Nanobody variants against cgi121

The target was the EKC/KEOPS complex subunit cgi121 from Schizosaccharomyces pombe.

Target sequence: MILPLFPETQVHVFVYENVSNCAAIHEQLISQNPIYDYAFLDAATILYKKQVYSAIIRALEDRRDEQMKTKTIHSEVILSLSPKTEISSAFRQFSMTKKSKNIVVVKIDSKLTEEEEFERLDKLVEGNRVEFSDEELQKLIDFKVLKKNYKLDPSTLENPLASILSSIALRGYS

Starting nanobody, numbered sequentially: QVQLVESGGGLVQAGGSLRLSCAASGFTFSDYTMAWFRRAPGKEREFVAAITYEGDMTQYADSVKGRFTISRDHAKNTVSLQMNSLRPEDTAVYYCAAATYRMGNLADYDYWGQGTRVTVSA

Modelled complex:
């Protein structure tokens, strides 16, 4: 997919449920295996497609403006999901862990079609691909985690989108 | 200021053992994944072993698996690499490295030691 403000940047987003090998993926990440160059998110933290696209857009804007706080665009996507600027907290809150069951996988600057990227990724992830949609994400979210990560109160939990997107867009400007 | 200082390198005969140590300072040691990399003469730096900041996950390059063991000591802020059954092809400068982020993407090893030389004679 190509975002309108970034016409030369191809982005792919995949969702996997019932993933059995998150620990093995983590091992490859710490050994810097370049085949694993993605952002791996815990799906328990993601409720909306727009949540992920807003983080991607924020990361790409910060790269364009030479204001990235992390070394790579994929790490910047993970940071950009957080309402806070503290890097370690963002990774603790949003990254896939060895115990994650469902994941959202983001590829920025892809040179491949979505199908080609999926064929590559499907060799790495032992789980069932589902559609990247609000309907599927809602089945995988942990609302307790979402509420904590974005400090939502009970009155906003029915439709928290505006609050979440504000947190992503306004991080570091207040 | 972050500092990583390796020690324990030297000359050893094939089949022998060495234990490398890396003393870490200038950061909260328990927040970092620690790793060993090596560079043989004329080759690119390559991954050897890593241990996560909780100490509950380790990873090894295939070439050293079963022979090398990485460990960390939070009380002493050290990471160690026990190298057994050494081979001439293990000859390299060994570097300690630290990754500053908890992982959801490829580890970014921002901090590096100066290296310690290991020579394994036939």
């Amino acid at each position: 997919m190509i975002l309108p403000l970034f016409p030369e940047t191809q982005v792919h987003v995949f969702v996997y449920e019932n993933v059995s090998n998150c620990a093995a993926i983590h091992e490859q990440l710490i050994s810097q295996n370049p085949i694993y160059d993605y952002a791996f998110l815990d799906a328990a933290t993601i409720l909306y497609k727009k949540q992920v696209y807003s983080a991607i857009i924020r990361a790409l804007e910060d790269r364009r403006d030479e204001q990235m706080k992390t070394k790579t665009i994929h790490s910047e996507v993970i940071l950009s999901l957080s309402p806070k600027t503290e890097i370690s907290s963002a990774f603790r809150q949003f990254s896939m862990t060895k115990k994650s069951k469902n994941i959202v996988v983001v590829k920025i600057d892809s040179k491949l079609t979505e199908e080609e990227e999926f064929e590559r990724l499907d060799k790495l992830v032992e789980g069932n691909r589902v559609e990247f949609s609000d309907e599927e994400l809602q089945k995988l979210i942990d609302f307790k985690v979402l509420k904590k990560n974005y400090k939502l109160d009970p009155s906003t939990l029915e439709n928290p989108l505006a609050s979440i997107l504000s947190s992503i867009a306004l991080r570091g400007y207040s | 200021q972050v500092q990583l200082v390796e020690s324990g390198g030297g000359l050893v005969q094939a089949g022998g053992s060495l234990r490398l140590s890396c003393a870490a300072s200038g950061f909260t040691f328990s927040d970092y994944t620690m790793a060993w990399f090596r560079r043989a003469p004329g080759k690119e730096r390559e991954f050897v072993a890593a241990i996560t900041y909780e100490g509950d996950m380790t990873q090894y390059a295939d070439s050293v698996k079963g022979r090398f063991t990485i460990s960390r000591d939070h009380a002493k802020n050290t990471v160690s690499l026990q190298m057994n059954s050494l081979r001439p092809e293990d000859t390299a400068v060994y570097y300690c490295a630290a990754a500053t982020y908890r992982m959801g993407n490829l580890a970014d090893y921002d901090y590096w030691g100066q290296g310690t030389r290991v020579t394994v004679s036939a």

All structures and binding outcomes described here were predicted by a model, and none was measured.

The first design put tyrosine in place of Thr52 in the binder's CDR2 and was less likely to bind than the start, by the model. Threonine had rested against target Ile30, and tyrosine kept that contact while adding a hydrogen bond to target His26. However, binder Ala50 lost Ile30 and binder Met57 lost target Glu27, suggesting that the large ring displaced its neighbours. The start remained the baseline.

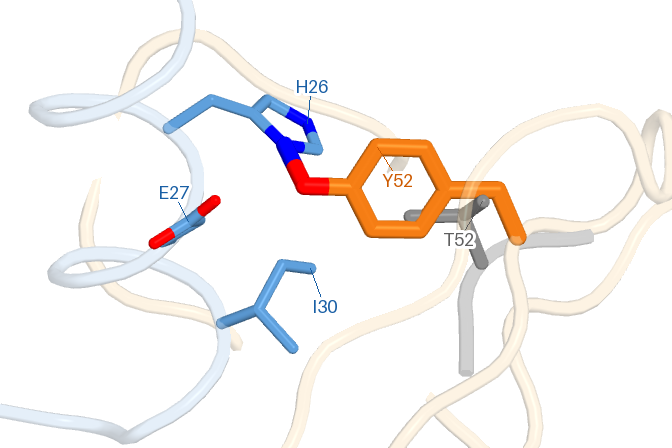
Tyrosine (orange) in place of Thr52 (gray), with target His26, Glu27 and Ile30 in blue. Here and below, any dashes link polar atoms that lie close in one sampled model; the text follows the consensus of the predictions, so the two can differ.

Glutamine in place of Tyr101 and valine in place of Arg102, both in CDR3, left the score about level. Gln101 retained target Ile87 and Phe91 but lost Thr70. Arginine had sat near the target's likewise positive Arg92, whereas valine lay against target Ile30. Relief of that repulsion may have offset the lost packing, and neither substitution was kept.

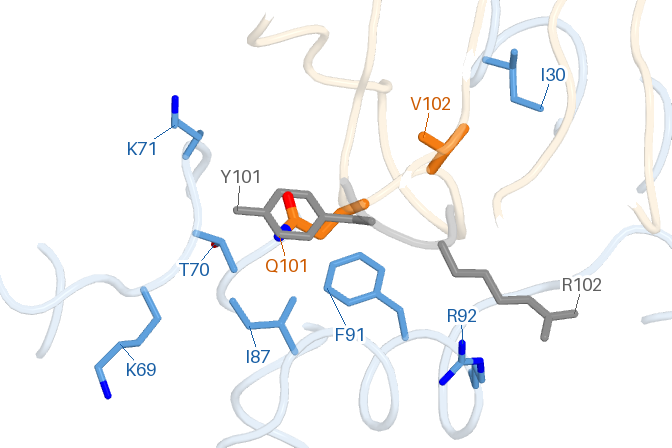
Glutamine in place of Tyr101 and valine in place of Arg102, with target Ile30, Thr70, Ile87, Phe91 and Arg92.

With glutamine in place of Asp31 in CDR1 and methionine in place of Asp108 in CDR3, the nanobody was far less likely to bind, by the model. Asp31 had made no consistent contact, while Asp108 had touched target Lys71. The variant could not be placed reliably on the target, so its contacts offered no explanation, and it was dropped.

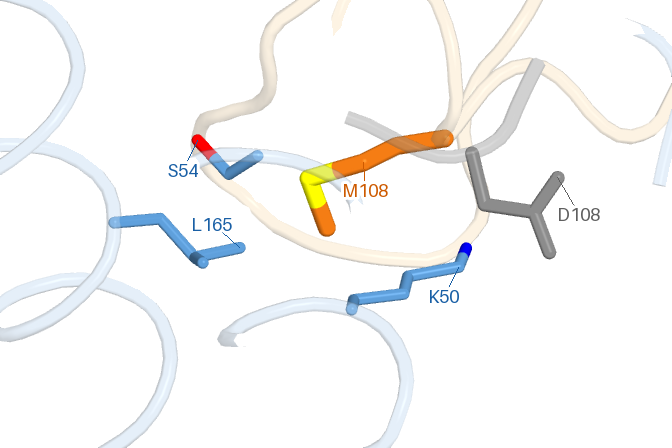
Methionine in place of Asp108, with the old binder overlaid on the new pose and target Lys50, Ser54 and Leu165 shown.

Phenylalanine in place of Gln59 in CDR2, together with glutamate in place of Asp108, was superior by the score. The ring kept glutamine's contacts with target Glu27 and Ile30 and also reached His26 on the same helix. Position 108 shifted from target Lys71 to Thr72, and the binder's framework Lys65 formed a salt bridge with Glu27. Broader coverage of the helix plausibly helped, although the substitutions were not separated. Both entered the baseline.

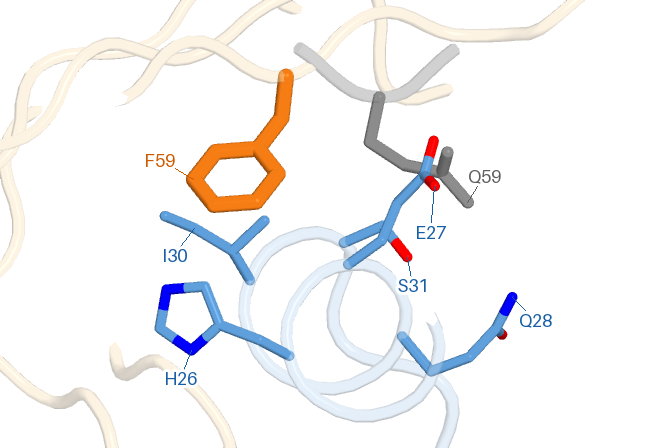
Phenylalanine in place of Gln59, with target His26, Glu27 and Ile30.

Lysine in place of Met57 in CDR2 was about as likely to bind as this baseline, by the model. Methionine had touched target His26 and Lys98, whereas lysine brought a like charge near Lys98. The salt bridge from binder Lys65 also disappeared, though binder Glu108 gained a hydrogen bond to target Ser75. The contacts did not clearly explain this tolerance, and methionine stayed.

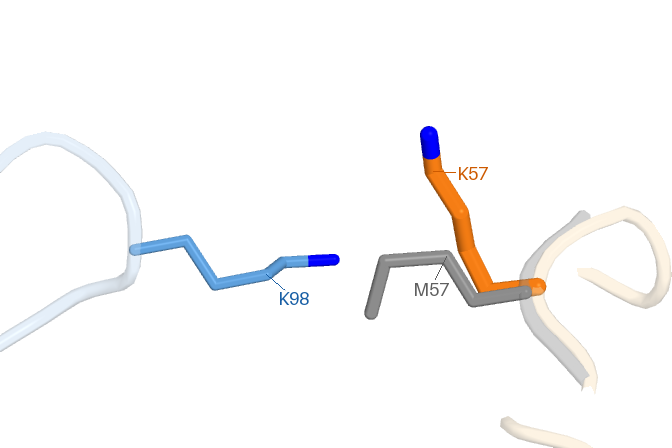
Lysine in place of Met57, with the old binder overlaid on the new pose and target Lys98 shown.

Tyrosine in place of Phe59 made no appreciable difference to the score. It covered the same target residues, His26, Glu27 and Ile30, and added a hydrogen bond to His26. The shared aromatic ring seemed to matter more than the hydroxyl, and the baseline kept phenylalanine.

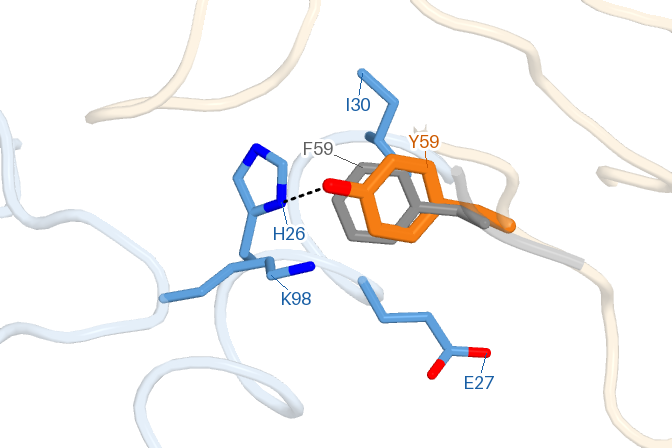
Tyrosine in place of Phe59, with target His26, Glu27, Ile30 and Lys98.

Aspartate in place of Met57 made binding more likely, by the model. It traded methionine's packing against target His26 and Lys98 for a salt bridge with Lys98. Since lysine here had made little difference, the site appeared to reward a complementary charge more than it penalized a like one. Asp57 was carried forward.

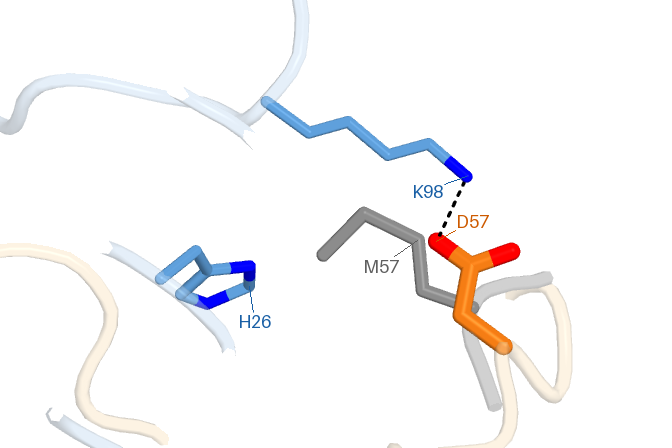
Aspartate in place of Met57, with target His26 and Lys98.

A design with tyrosine in place of Asp110 in CDR3 was inferior by the score. Aspartate had formed a salt bridge with target Lys71, which the uncharged ring could only lean against. Binder Arg102 also moved close to target Arg92. Losing the charge pair was the likeliest cause, and aspartate was retained.

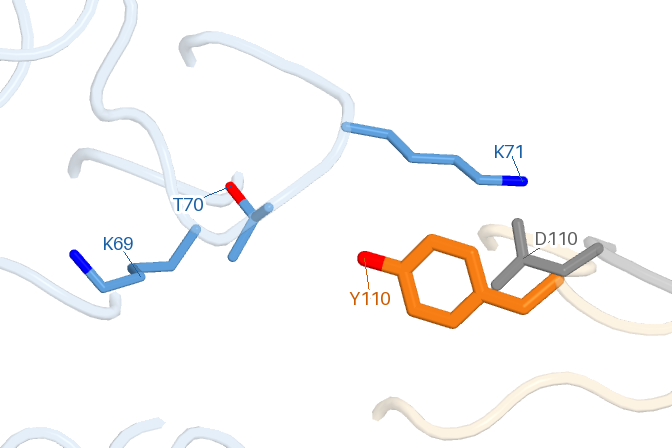
Tyrosine in place of Asp110, with target Lys69, Thr70 and Lys71.

Valine in place of Asn105 in CDR3 was superior by the score. Asparagine had touched target Ser75 and Ile78, while valine settled among Ala39, His74, Ser75 and Phe91. The backbone of binder Met103 also gained a hydrogen bond to target Ser95. This partly hydrophobic site probably suited a compact nonpolar side chain better than an amide, and Val105 joined the baseline.

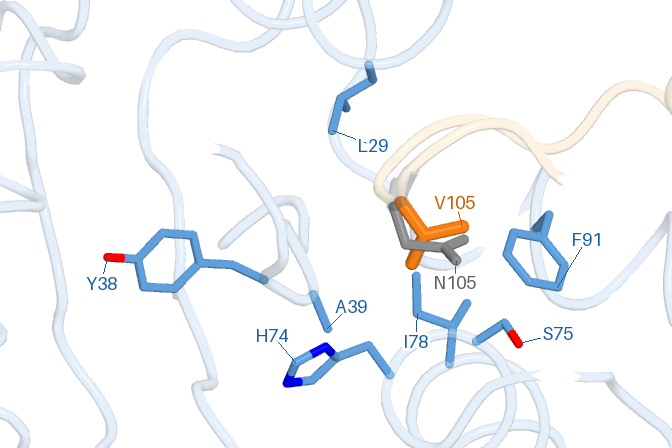
Valine in place of Asn105, with target Ala39, His74, Ser75, Ile78 and Phe91.

Combining serine in place of Arg102 with tyrosine in place of Asp110 made binding slightly less likely, by the model. Position 102 exchanged contact with target Phe91 for a backbone hydrogen bond to His26, and the salt bridge to target Lys71 was again lost. A new bridge between binder Asp31 and target Arg92 may have softened that loss. The baseline stood.

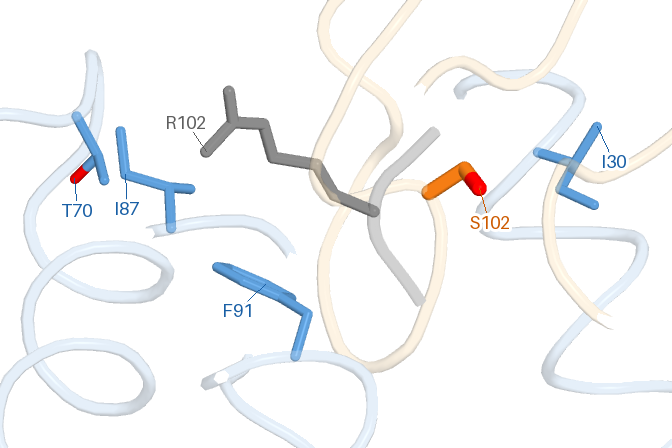
Serine in place of Arg102, with target Ile30, Thr70, Ile87 and Phe91.

Histidine in place of Phe59, paired with leucine in place of Ala107 in CDR3, proved inferior by the score. Histidine preserved the ring's contacts and hydrogen bonded to target Glu27, and leucine preserved alanine's contacts with target Leu29, Ile30 and Gln32. Elsewhere, binder Glu108 lost its hydrogen bonds to target Thr72 and Ser75. The bulkier leucine may have shifted that neighbour, or the more polar ring may have suited the helix less well. Neither was kept.

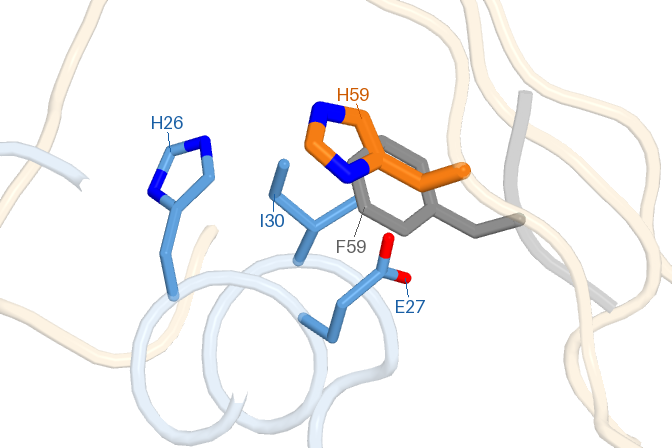
Histidine in place of Phe59, with target His26, Glu27 and Ile30.

Serine in place of Arg102 and glutamine in place of Glu108 left the modelled likelihood of binding essentially unchanged. Serine gave up target Phe91 and only grazed His26 and Ile30. Glutamine stayed against target Lys71 without glutamate's hydrogen bonds to Thr72 and Ser75, suggesting that those bonds were dispensable, at least in this pairing. The design was set aside.

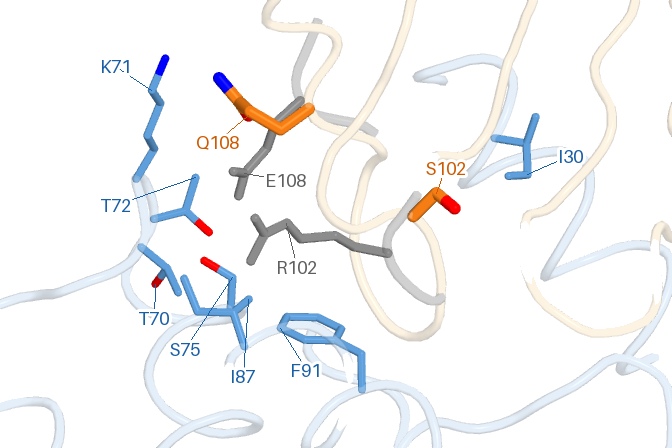
Glutamine in place of Glu108 and serine in place of Arg102, with target Ile30, Lys71, Thr72, Ser75 and Phe91.

With aspartate in place of Arg102 and threonine in place of Ala107, the nanobody was more likely to bind, by the model. Where arginine had touched target Phe91, aspartate met Ile30 and hydrogen bonded to His26 through both backbone and side chain. Threonine kept alanine's contacts and added a hydrogen bond to the backbone of target Leu29. These short polar groups plausibly secured CDR3 to the helix, though neither could be credited alone. Both were kept.

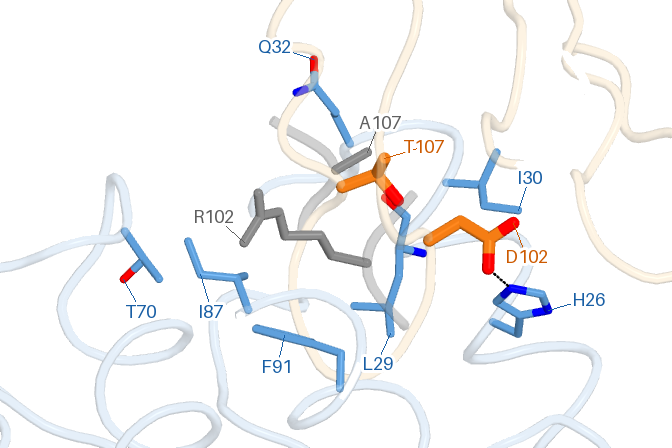
Threonine in place of Ala107 and aspartate in place of Arg102, with target His26, Leu29, Ile30, Gln32 and Phe91.

Alanine in place of Thr100 and leucine in place of Asp102, both in CDR3, gave an inferior design by the score. Threonine had only brushed target Ser88, and alanine found no lasting partner. Leucine turned to target Phe91, forfeiting the hydrogen bonds to His26, while binder Phe59 lost His26 and binder Lys65 lost its salt bridge. A looser hold on the helix seemed the probable cause, and both substitutions were discarded.

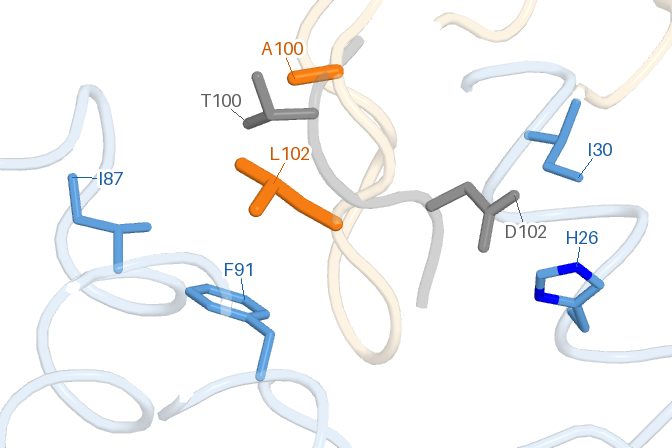
Leucine in place of Asp102 and alanine in place of Thr100, with target His26, Ile30, Ile87 and Phe91.

The best design overall carried Asp57, Phe59, Asp102, Val105, Thr107 and Glu108. It was far more likely to bind than the start, by the model, and its interface was predicted with confidence.

Final sequence: QVQLVESGGGLVQAGGSLRLSCAASGFTFSDYTMAWFRRAPGKEREFVAAITYEGDDTFYADSVKGRFTISRDHAKNTVSLQMNSLRPEDTAVYYCAAATYDMGVLTEYDYWGQGTRVTVSA

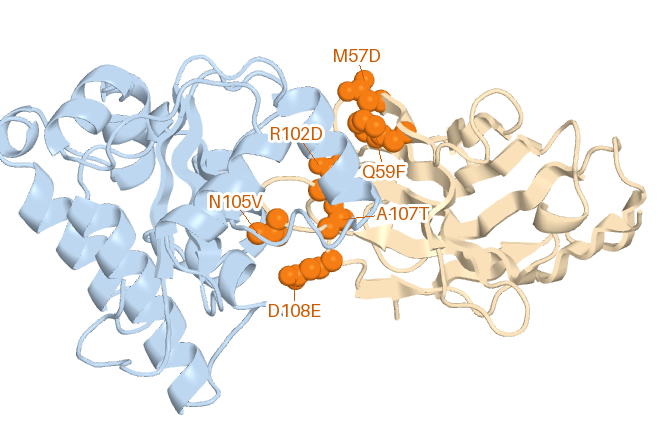
The final complex, with the target pale blue, the binder pale orange and side chains that differ from the start as orange spheres.

The predictions favored an interface carried mainly by CDR3. Binder positions 104 and 107 paired backbone to backbone with target Phe40 and Leu29. Binder Tyr101 covered target Ile87 and Phe91, binder Leu106 lay against target Leu29 and Tyr36, and binder Tyr109 hydrogen bonded to the backbone of target Ile30. The clearest preferences, each supported by a single substitution, were a compact nonpolar residue at 105 and acidic residues at 57 and 110, facing target Lys98 and Lys71.

Less directly, the predictions favored phenylalanine or tyrosine at binder position 59 and short hydrogen bonding side chains, aspartate at 102 with threonine at 107, along the target helix from His26 to Ser31. They argued against tyrosine at 52 or 110. Leucine at 102 or 107 and methionine at 108 also warranted caution, although each appeared only alongside another substitution. An added hydrogen bond was not enough on its own to improve a design, particularly when neighbouring contacts were lost.